# Fitting a Helical Minibinder to an Ankyrin Repeat Surface

A tryptophan sits in a loop of the target, an ankyrin repeat domain-containing protein from Gordonia, amid a site that mixes aromatic, aliphatic and charged side chains. An 89-residue minibinder meets this surface mainly through its third helix.

Target sequence: MNRDELHYAALENDIAQLAKLLEAGTDPNVRDKADWAPLHFAAQDNSFDTAQALVQAGADVNARNDHGNVPLWVAIMKGARRGETYVPMIKLLQEAGTDLQAPNNSGNNIVKMLGNVAWGNPDIMALFKDELPAS

Starting binder sequence: ERERERRERKKKEELKEKREEAKRMMEELRERGKKLSPKARRKLAVMLARASGLVEESEQAENEEELIFLIELMYIRLRKIDYLIDREE

Structure prediction before any mutation:
């Protein structure tokens, strides 16, 4: 069985294929050659239905890719210039238990990321007002 | 002071190298994509153009935080392109 098929289904929001693969026993935490989990790809492309299904199936929301970035990091990066578009994805990953303090390979974490003006998005920052340094 | 300047210079050079790595990855993906169907090649061309736009933007970045953001975004987009090419093989 191709280990990458769950990644493709996650990326494309193909919930029927994702469900089929999970029912067949595919591990929701499989990693590709760059240590990306399916949840990273769902986060990247705002594939909310597959992200939700992956989380319900036990996907590790704190999975670190080869840059040390968790799926929530990827969602925030992609949503930074997109207003409210990624807000539901970001809420899903935050509420599922993403560790906002864990550093990536560059020593940054999500709290530091959101505090930098270059990355700030008011709609996204509003989701984290209780976690940001100013409070 | 001198130690802070050394770390900043080293970090700046590391970021420049990451940008060049992204450029090399884009060229490798473009070459791999030549074997795809005409429809897949047109989709790839659009996605690579978006990534190239980020490279151009990164060359004009005014600060380290902006450069880091653009490099990480380039990486994220190139990972999707790589995956879609592998799927078509």
């Amino acid at each position: 069985m191709n280990r990458d098929e769950l990644h493709y289904a996650a990326l494309e929001n193909d919930i029927a294929q994702l469900a089929k693969l999970l029912e067949a026993g595919t591990d929701p935490n499989v990693r590709d050659k760059a240590d990306w989990a399916p949840l990273h790809f769902a986060a990247q492309d705002n594939s909310f239905d597959t992200a939700q299904a992956l989380v319900q199936a036990g996907a590790d929301v704190n999975a670190r890719n080869d840059h040390g970035n968790v799926p929530l990091w990827v969602a925030i990066m992609k949503g930074a210039r997109r207003g409210e578009t990624y807000v539901p994805m970001i809420k899903l990953l935050q509420e599922a238990g993403t560790d906002l303090q864990a550093p990536n390979n560059s020593g940054n974490n999500i709290v530091k990321m959101l505090g930098n003006v270059a990355w700030g998005n008011p709609d996204i920052m509003a989701l984290f007002k209780d976690e940001l340094p100013a409070s | 002071e001198r130690e802070r300047e050394r770390r900043e210079r080293k970090k700046k050079e590391e970021l420049k190298e990451k940008r060049e790595e992204a450029k090399r990855m884009m060229e490798e993906l473009r070459e791999r994509g030549k074997k795809l169907s005409p429809k897949a090649r047109r989709k790839l061309a659009v996605m690579l153009a978006r990534a190239s736009g980020l490279v151009e933007e990164s060359e004009q970045a005014e600060n380290e935080e902006e450069l880091i953001f653009l490099i990480e975004l380039m990486y994220i987009r190139l990972r999707k392109i790589d995956y879609l090419i592998d799927r078509e093989e």

All structures and changes in binding described here are computed predictions, unconfirmed by experiment. Every mutation is made in the binder, and each design is compared with the baseline, the best design up to that point.

## The end of helix 3

Arg87His is expected to reduce affinity sharply. The arginine lies against target Tyr8, shares a backbone hydrogen bond with it and forms a salt bridge with target Glu12. Histidine keeps only the packing, probably because it is too short and too weakly charged to pair with the glutamate.

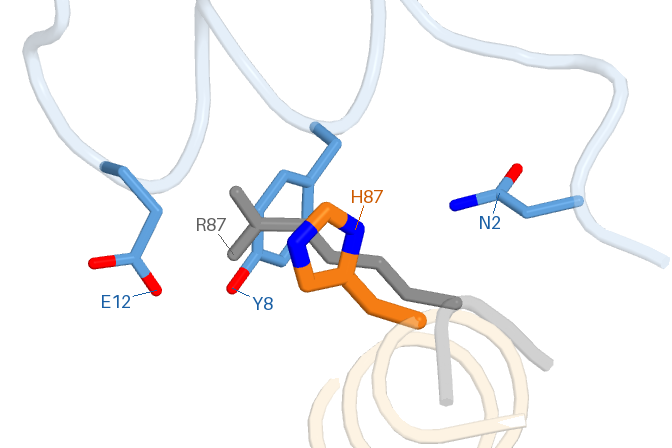
Arg87His, with the old side chain in gray, the new one in orange, and target Asn2, Tyr8 and Glu12 in blue. Here and below, any dashes link polar atoms that lie close in one sampled model; only those that persist from model to model count as bonds in the text.

With Arg79Pro, the modelled interface deteriorates greatly. Arginine pairs with target Asp32 and rests on Ala34 and Trp36 in the same loop, whereas proline touches only Trp36. Binder Tyr75 also loses its hold on that tryptophan, suggesting that proline, which lacks a backbone NH, disturbs the helix as well as removing a charge.

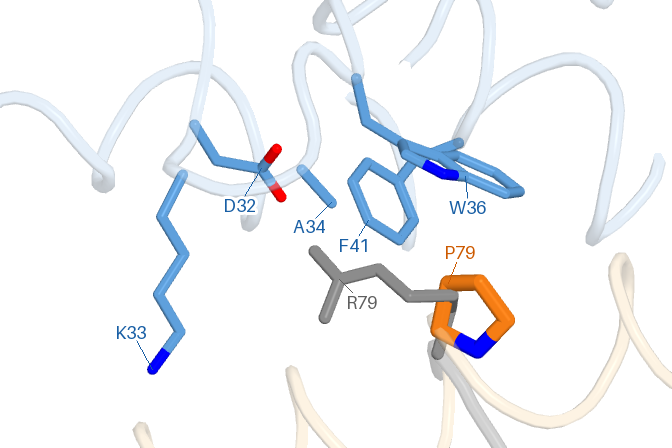
Arg79Pro beside target Asp32, Ala34 and Trp36.

## Helix 2 and the start of helix 3

Glu66Gln leaves predicted binding about the same. The glutamate only grazes target Ala118 and the glutamine finds no lasting partner, so little seems to depend on this charge.

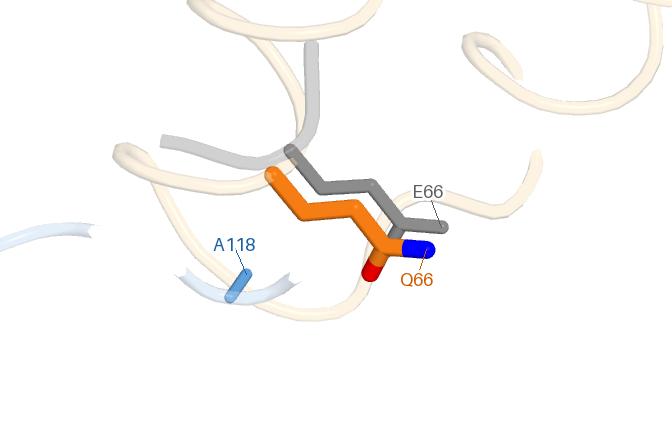
Glu66Gln near target Ala118.

The Glu57Asp design is a poorer predicted binder. From helix 2, glutamate forms a salt bridge with target Arg81. Aspartate has the same charge but is one methylene shorter, and it apparently cannot span the gap.

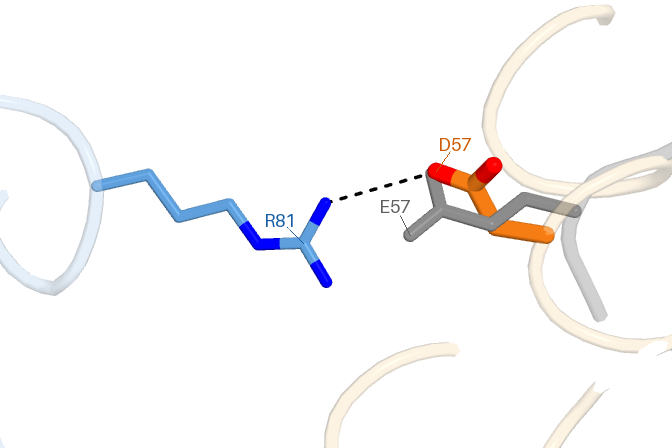
Glu57Asp with target Arg81.

Glu57Trp is predicted to destabilize the complex. The indole reaches target Arg81 and lies against it, but this packing seems an inadequate substitute for the ion pair.

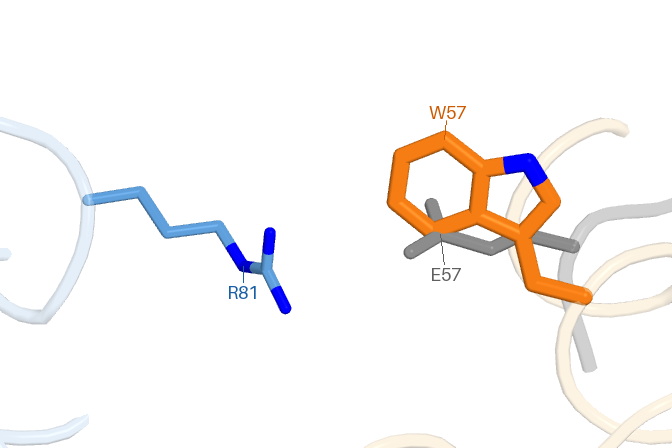
Glu57Trp with target Arg81.

Glu57Arg + Arg87His is expected to reduce affinity. Binder position 57 now puts a positive charge near target Arg81, while position 87 again loses its salt bridge to target Glu12 and its hydrogen bond with Tyr8. The contacts do not explain why the penalty is smaller than for Arg87His alone.

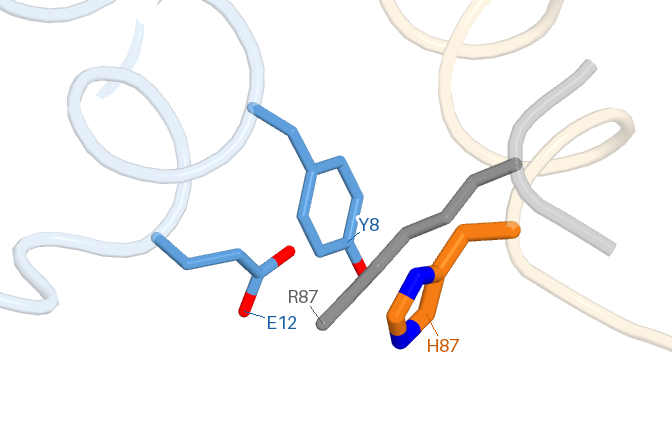
The Arg87His mutation of this pair, with target Tyr8 and Glu12.

Under Leu70Ser, the modelled interface holds roughly steady. Leucine merely brushes target Arg81, and serine makes no persistent contact. Nearby, binder Leu73 gains contact with target Lys78 and binder Glu65 loses a backbone hydrogen bond with target Trp119, with little apparent net effect.

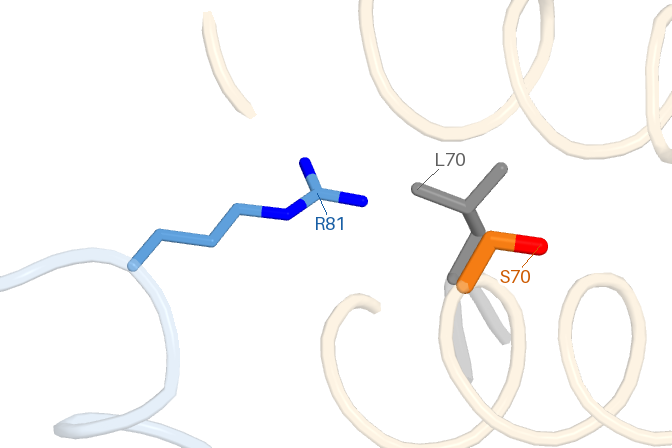
Leu70Ser near target Arg81.

Phe69Leu makes little difference to predicted affinity. The phenyl ring sits among target Met77, Ala80, Arg81 and Trp119. Leucine keeps Met77 and Trp119 and exchanges the others for target Trp73, Met113 and Asn116, so this patch appears to accept more than one hydrophobic shape. The starting design remains the baseline.

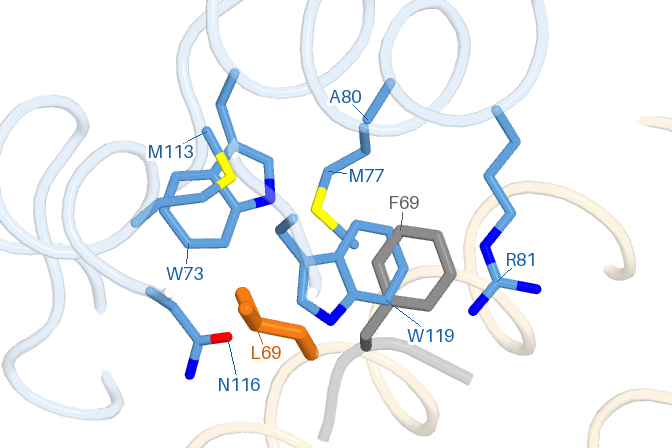
Phe69Leu among target Trp73, Met77, Arg81 and Trp119.

## Opposite the target's first helix

The Tyr83Leu design is a better predicted binder. Tyrosine hydrogen-bonds to target Asp4 and His7 and also touches Tyr8, Asp32 and Phe41. Leucine gives up the hydrogen bonds and settles against target His7, Tyr8, Leu11 and Phe41, while binder Lys80 adds packing against its salt-bridge partner, target Asp45.

A plausible reading is that this largely aromatic patch suits a nonpolar side chain. A hydroxyl must shed water to enter an interface, and its new hydrogen bonds do not always repay that cost. Tyr83Leu is carried forward.

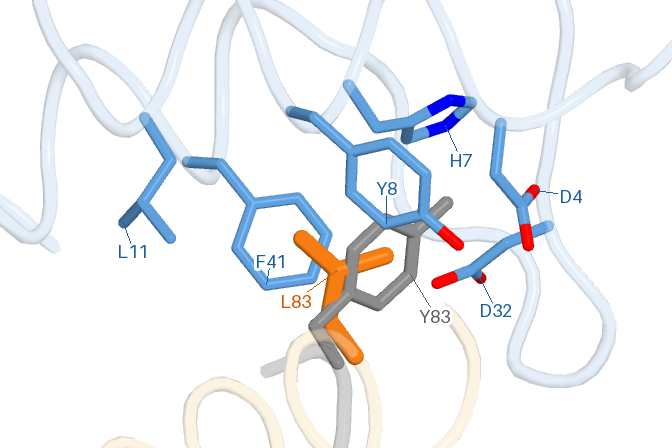
Tyr83Leu among target Asp4, His7, Tyr8, Leu11 and Phe41.

## Along the binding face of helix 3

With Tyr75Arg + Arg77Asp, the modelled interface improves. Binder Arg77 lies close to the like-charged target Arg82, whereas aspartate forms a salt bridge with target Lys78. At binder position 75, arginine keeps the contact with target His67 but lacks tyrosine's hydrogen bonds to target Trp36 and Asp66. Binder Glu72 trades hydrogen bonds to target His67 and Asn69 for packing against Trp73.

An acid makes chemical sense opposite this basic patch, but neither mutation is tested alone, so neither can take the credit. Both join Tyr83Leu in the baseline.

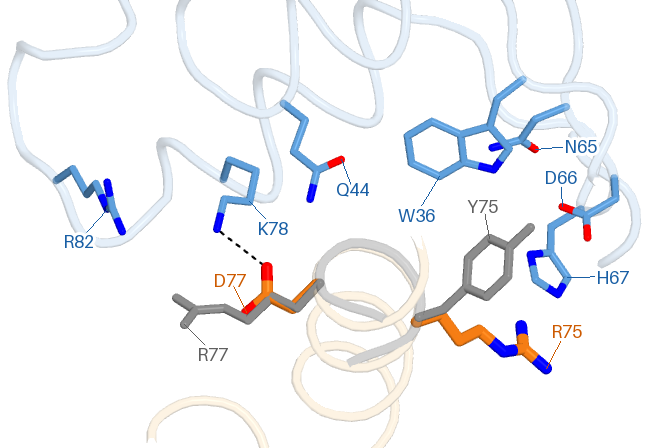
Tyr75Arg + Arg77Asp with target Trp36, His67, Lys78 and Arg82.

Ile68Phe has no clear effect on expected affinity and is not kept. In this baseline the isoleucine has no regular partner, while phenylalanine reaches target Trp73. That gain may be offset elsewhere, since binder Leu73 and Ile76 lose contact with target Met77 and Trp36, respectively.

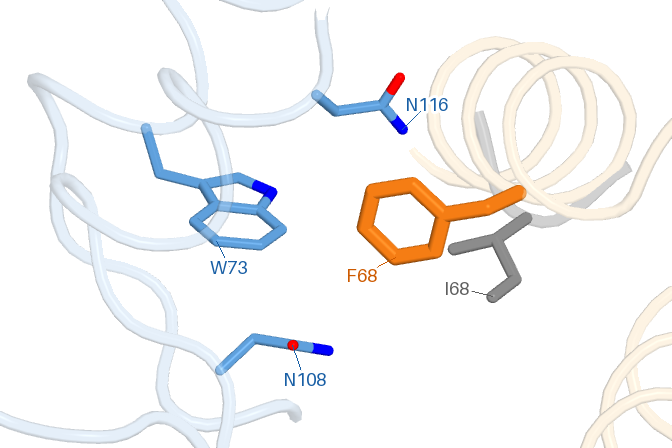
Ile68Phe near target Trp73, Asn108 and Asn116.

Arg87Trp is predicted to destabilize the complex severely. Tryptophan spreads over target Asn2, Glu5 and Tyr8, but forfeits the salt bridge to Glu12 and the backbone hydrogen bond with Tyr8. Binder Asp82 also loses its pairing with target Lys33. Broader packing seems unable to replace these polar interactions.

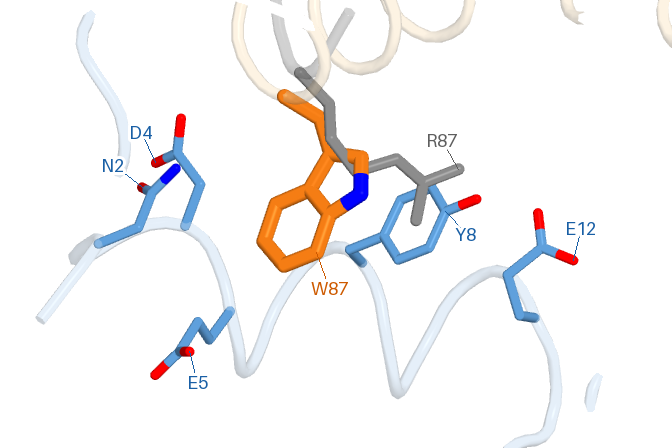
Arg87Trp with target Asn2, Glu5, Tyr8 and Glu12.

Arg87His, repeated on the current baseline, gives a far poorer predicted binder. As before, histidine retains only the packing against target Tyr8. Farther away, binder Glu66 replaces Glu57 as the partner of target Arg81. A large penalty in both backgrounds points to the lost arginine interactions as the likely cause.

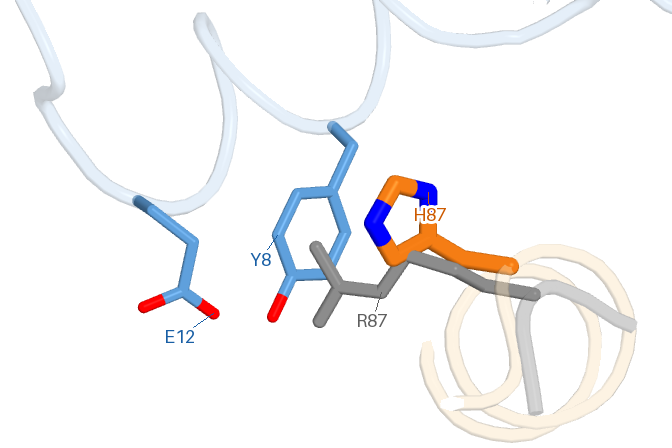
Arg87His beside target Tyr8 and Glu12.

Predicted binding is essentially unchanged by Arg75Gln, so the baseline stands. Glutamine leans on target His67 just as arginine does. The earlier paired gain therefore probably does not require a positive charge at binder position 75, although removing the tyrosine could still have contributed.

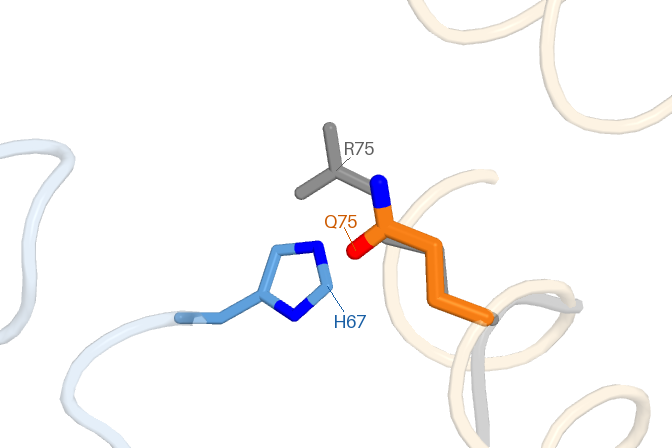
Arg75Gln beside target His67.

Leu83Phe is about neutral for expected affinity, and leucine stays. Phenylalanine preserves the contacts with target His7, Tyr8 and Phe41 and also reaches Asp4 and Leu11. Since a ring is tolerated, tyrosine's earlier disadvantage may lie in its hydroxyl more than its bulk, though the comparisons use different baselines.

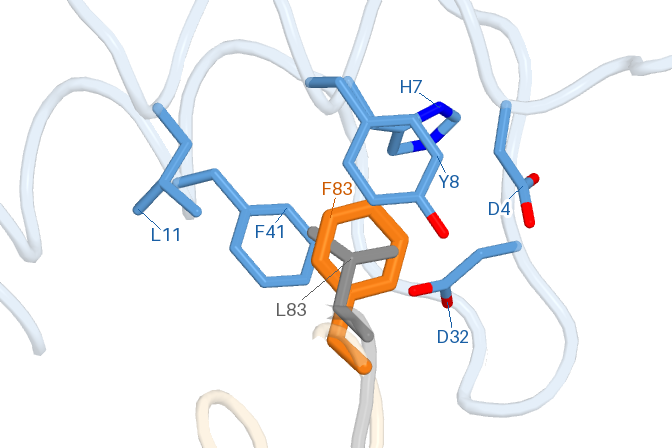
Leu83Phe among target Asp4, His7, Tyr8, Leu11 and Phe41.

## Around the target's loop tryptophan

With Ile76Tyr, the modelled interface deteriorates markedly. Isoleucine nestles among target Trp36, Gln44, Val74, Met77 and Lys78. Tyrosine retains most of these neighbours and adds a hydrogen bond to target Trp73, but binder Asp77 loses its salt bridge to target Lys78, and binder Glu72 leaves Trp73. The larger side chain probably crowds a closely fitted spot.

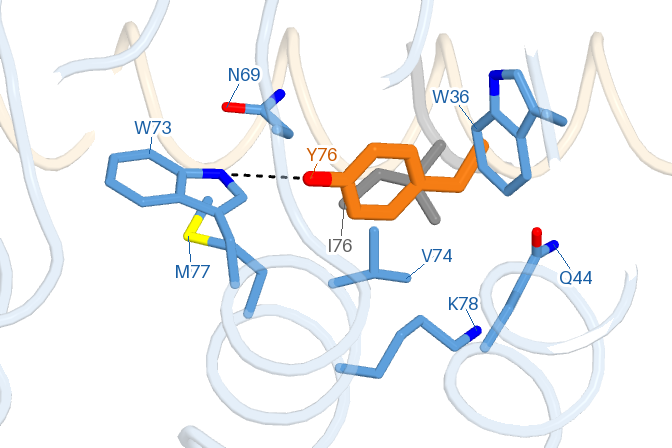
Ile76Tyr among target Trp36, Gln44, Trp73, Val74, Met77 and Lys78.

Arg79Tyr is expected to reduce affinity greatly. Tyrosine still lies against target Ala34, Trp36 and Phe41, and it hydrogen-bonds to target Arg3 and Asp32. However, the salt bridge with Asp32 disappears, as does the one between binder Asp86 and target Lys33. Together with the proline result, this suggests that the position needs its positive charge.

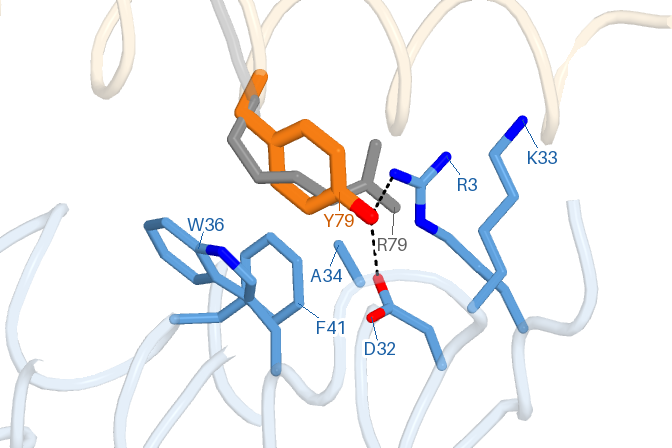
Arg79Tyr with target Arg3, Asp32, Ala34, Trp36 and Phe41.

The Arg79Gln + Arg87His design is a poorer predicted binder. Glutamine still touches target Trp36 and Phe41, and histidine still touches target Tyr8, but the salt bridges to target Asp32 and Glu12 are gone. The decline is milder than with Arg87His alone, which the contacts leave unexplained, and the glutamine's own effect remains uncertain.

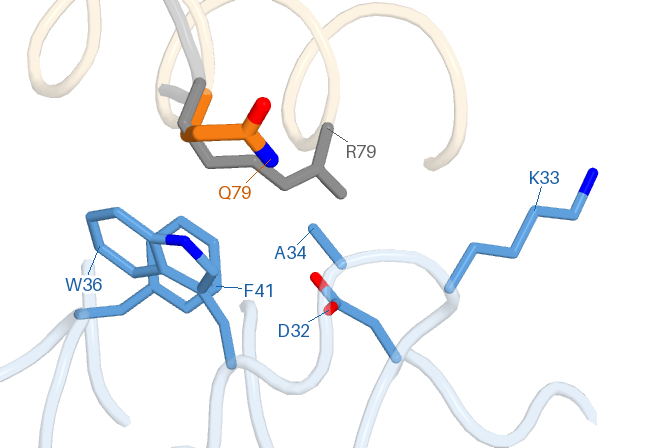
The Arg79Gln mutation of this pair, with target Asp32, Trp36 and Phe41.

## The interface as a whole

The best design carries Tyr75Arg + Arg77Asp + Tyr83Leu. It is a far better predicted binder than the starting design, and its interface is modelled with confidence.

Final binder sequence: ERERERRERKKKEELKEKREEAKRMMEELRERGKKLSPKARRKLAVMLARASGLVEESEQAENEEELIFLIELMRIDLRKIDLLIDREE

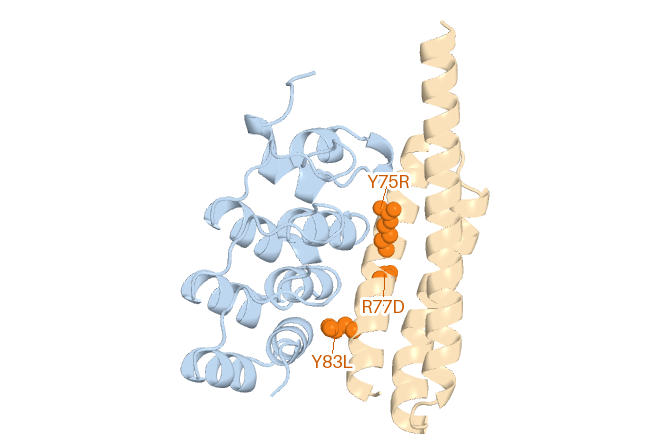
The final complex, with the target in pale blue, the binder in pale orange and the side chains changed by Tyr75Arg + Arg77Asp + Tyr83Leu as orange spheres.

Against this target, the predictions favor a helix that combines well-fitted nonpolar side chains with complementary charges. Binder positions 79 and 87 do best as arginines, facing target Asp32 and Glu12, and position 57 as a glutamate long enough to reach target Arg81. Binder Asp77 appears to suit target Lys78, although its support comes from a paired mutation. Binder Lys80, Asp82 and Asp86 form further salt bridges whose importance is untested.

For packing, the predictions favor isoleucine over tyrosine at binder position 76, and either leucine or phenylalanine at 69 and 83. Positions 66, 68 and 70 tolerate the substitutions tried, and 75 accepts arginine or glutamine. The changes they disfavor are proline at position 79, a bulky ring at 76, and the exchange of a well-placed salt bridge for extra packing or a neutral hydrogen bond.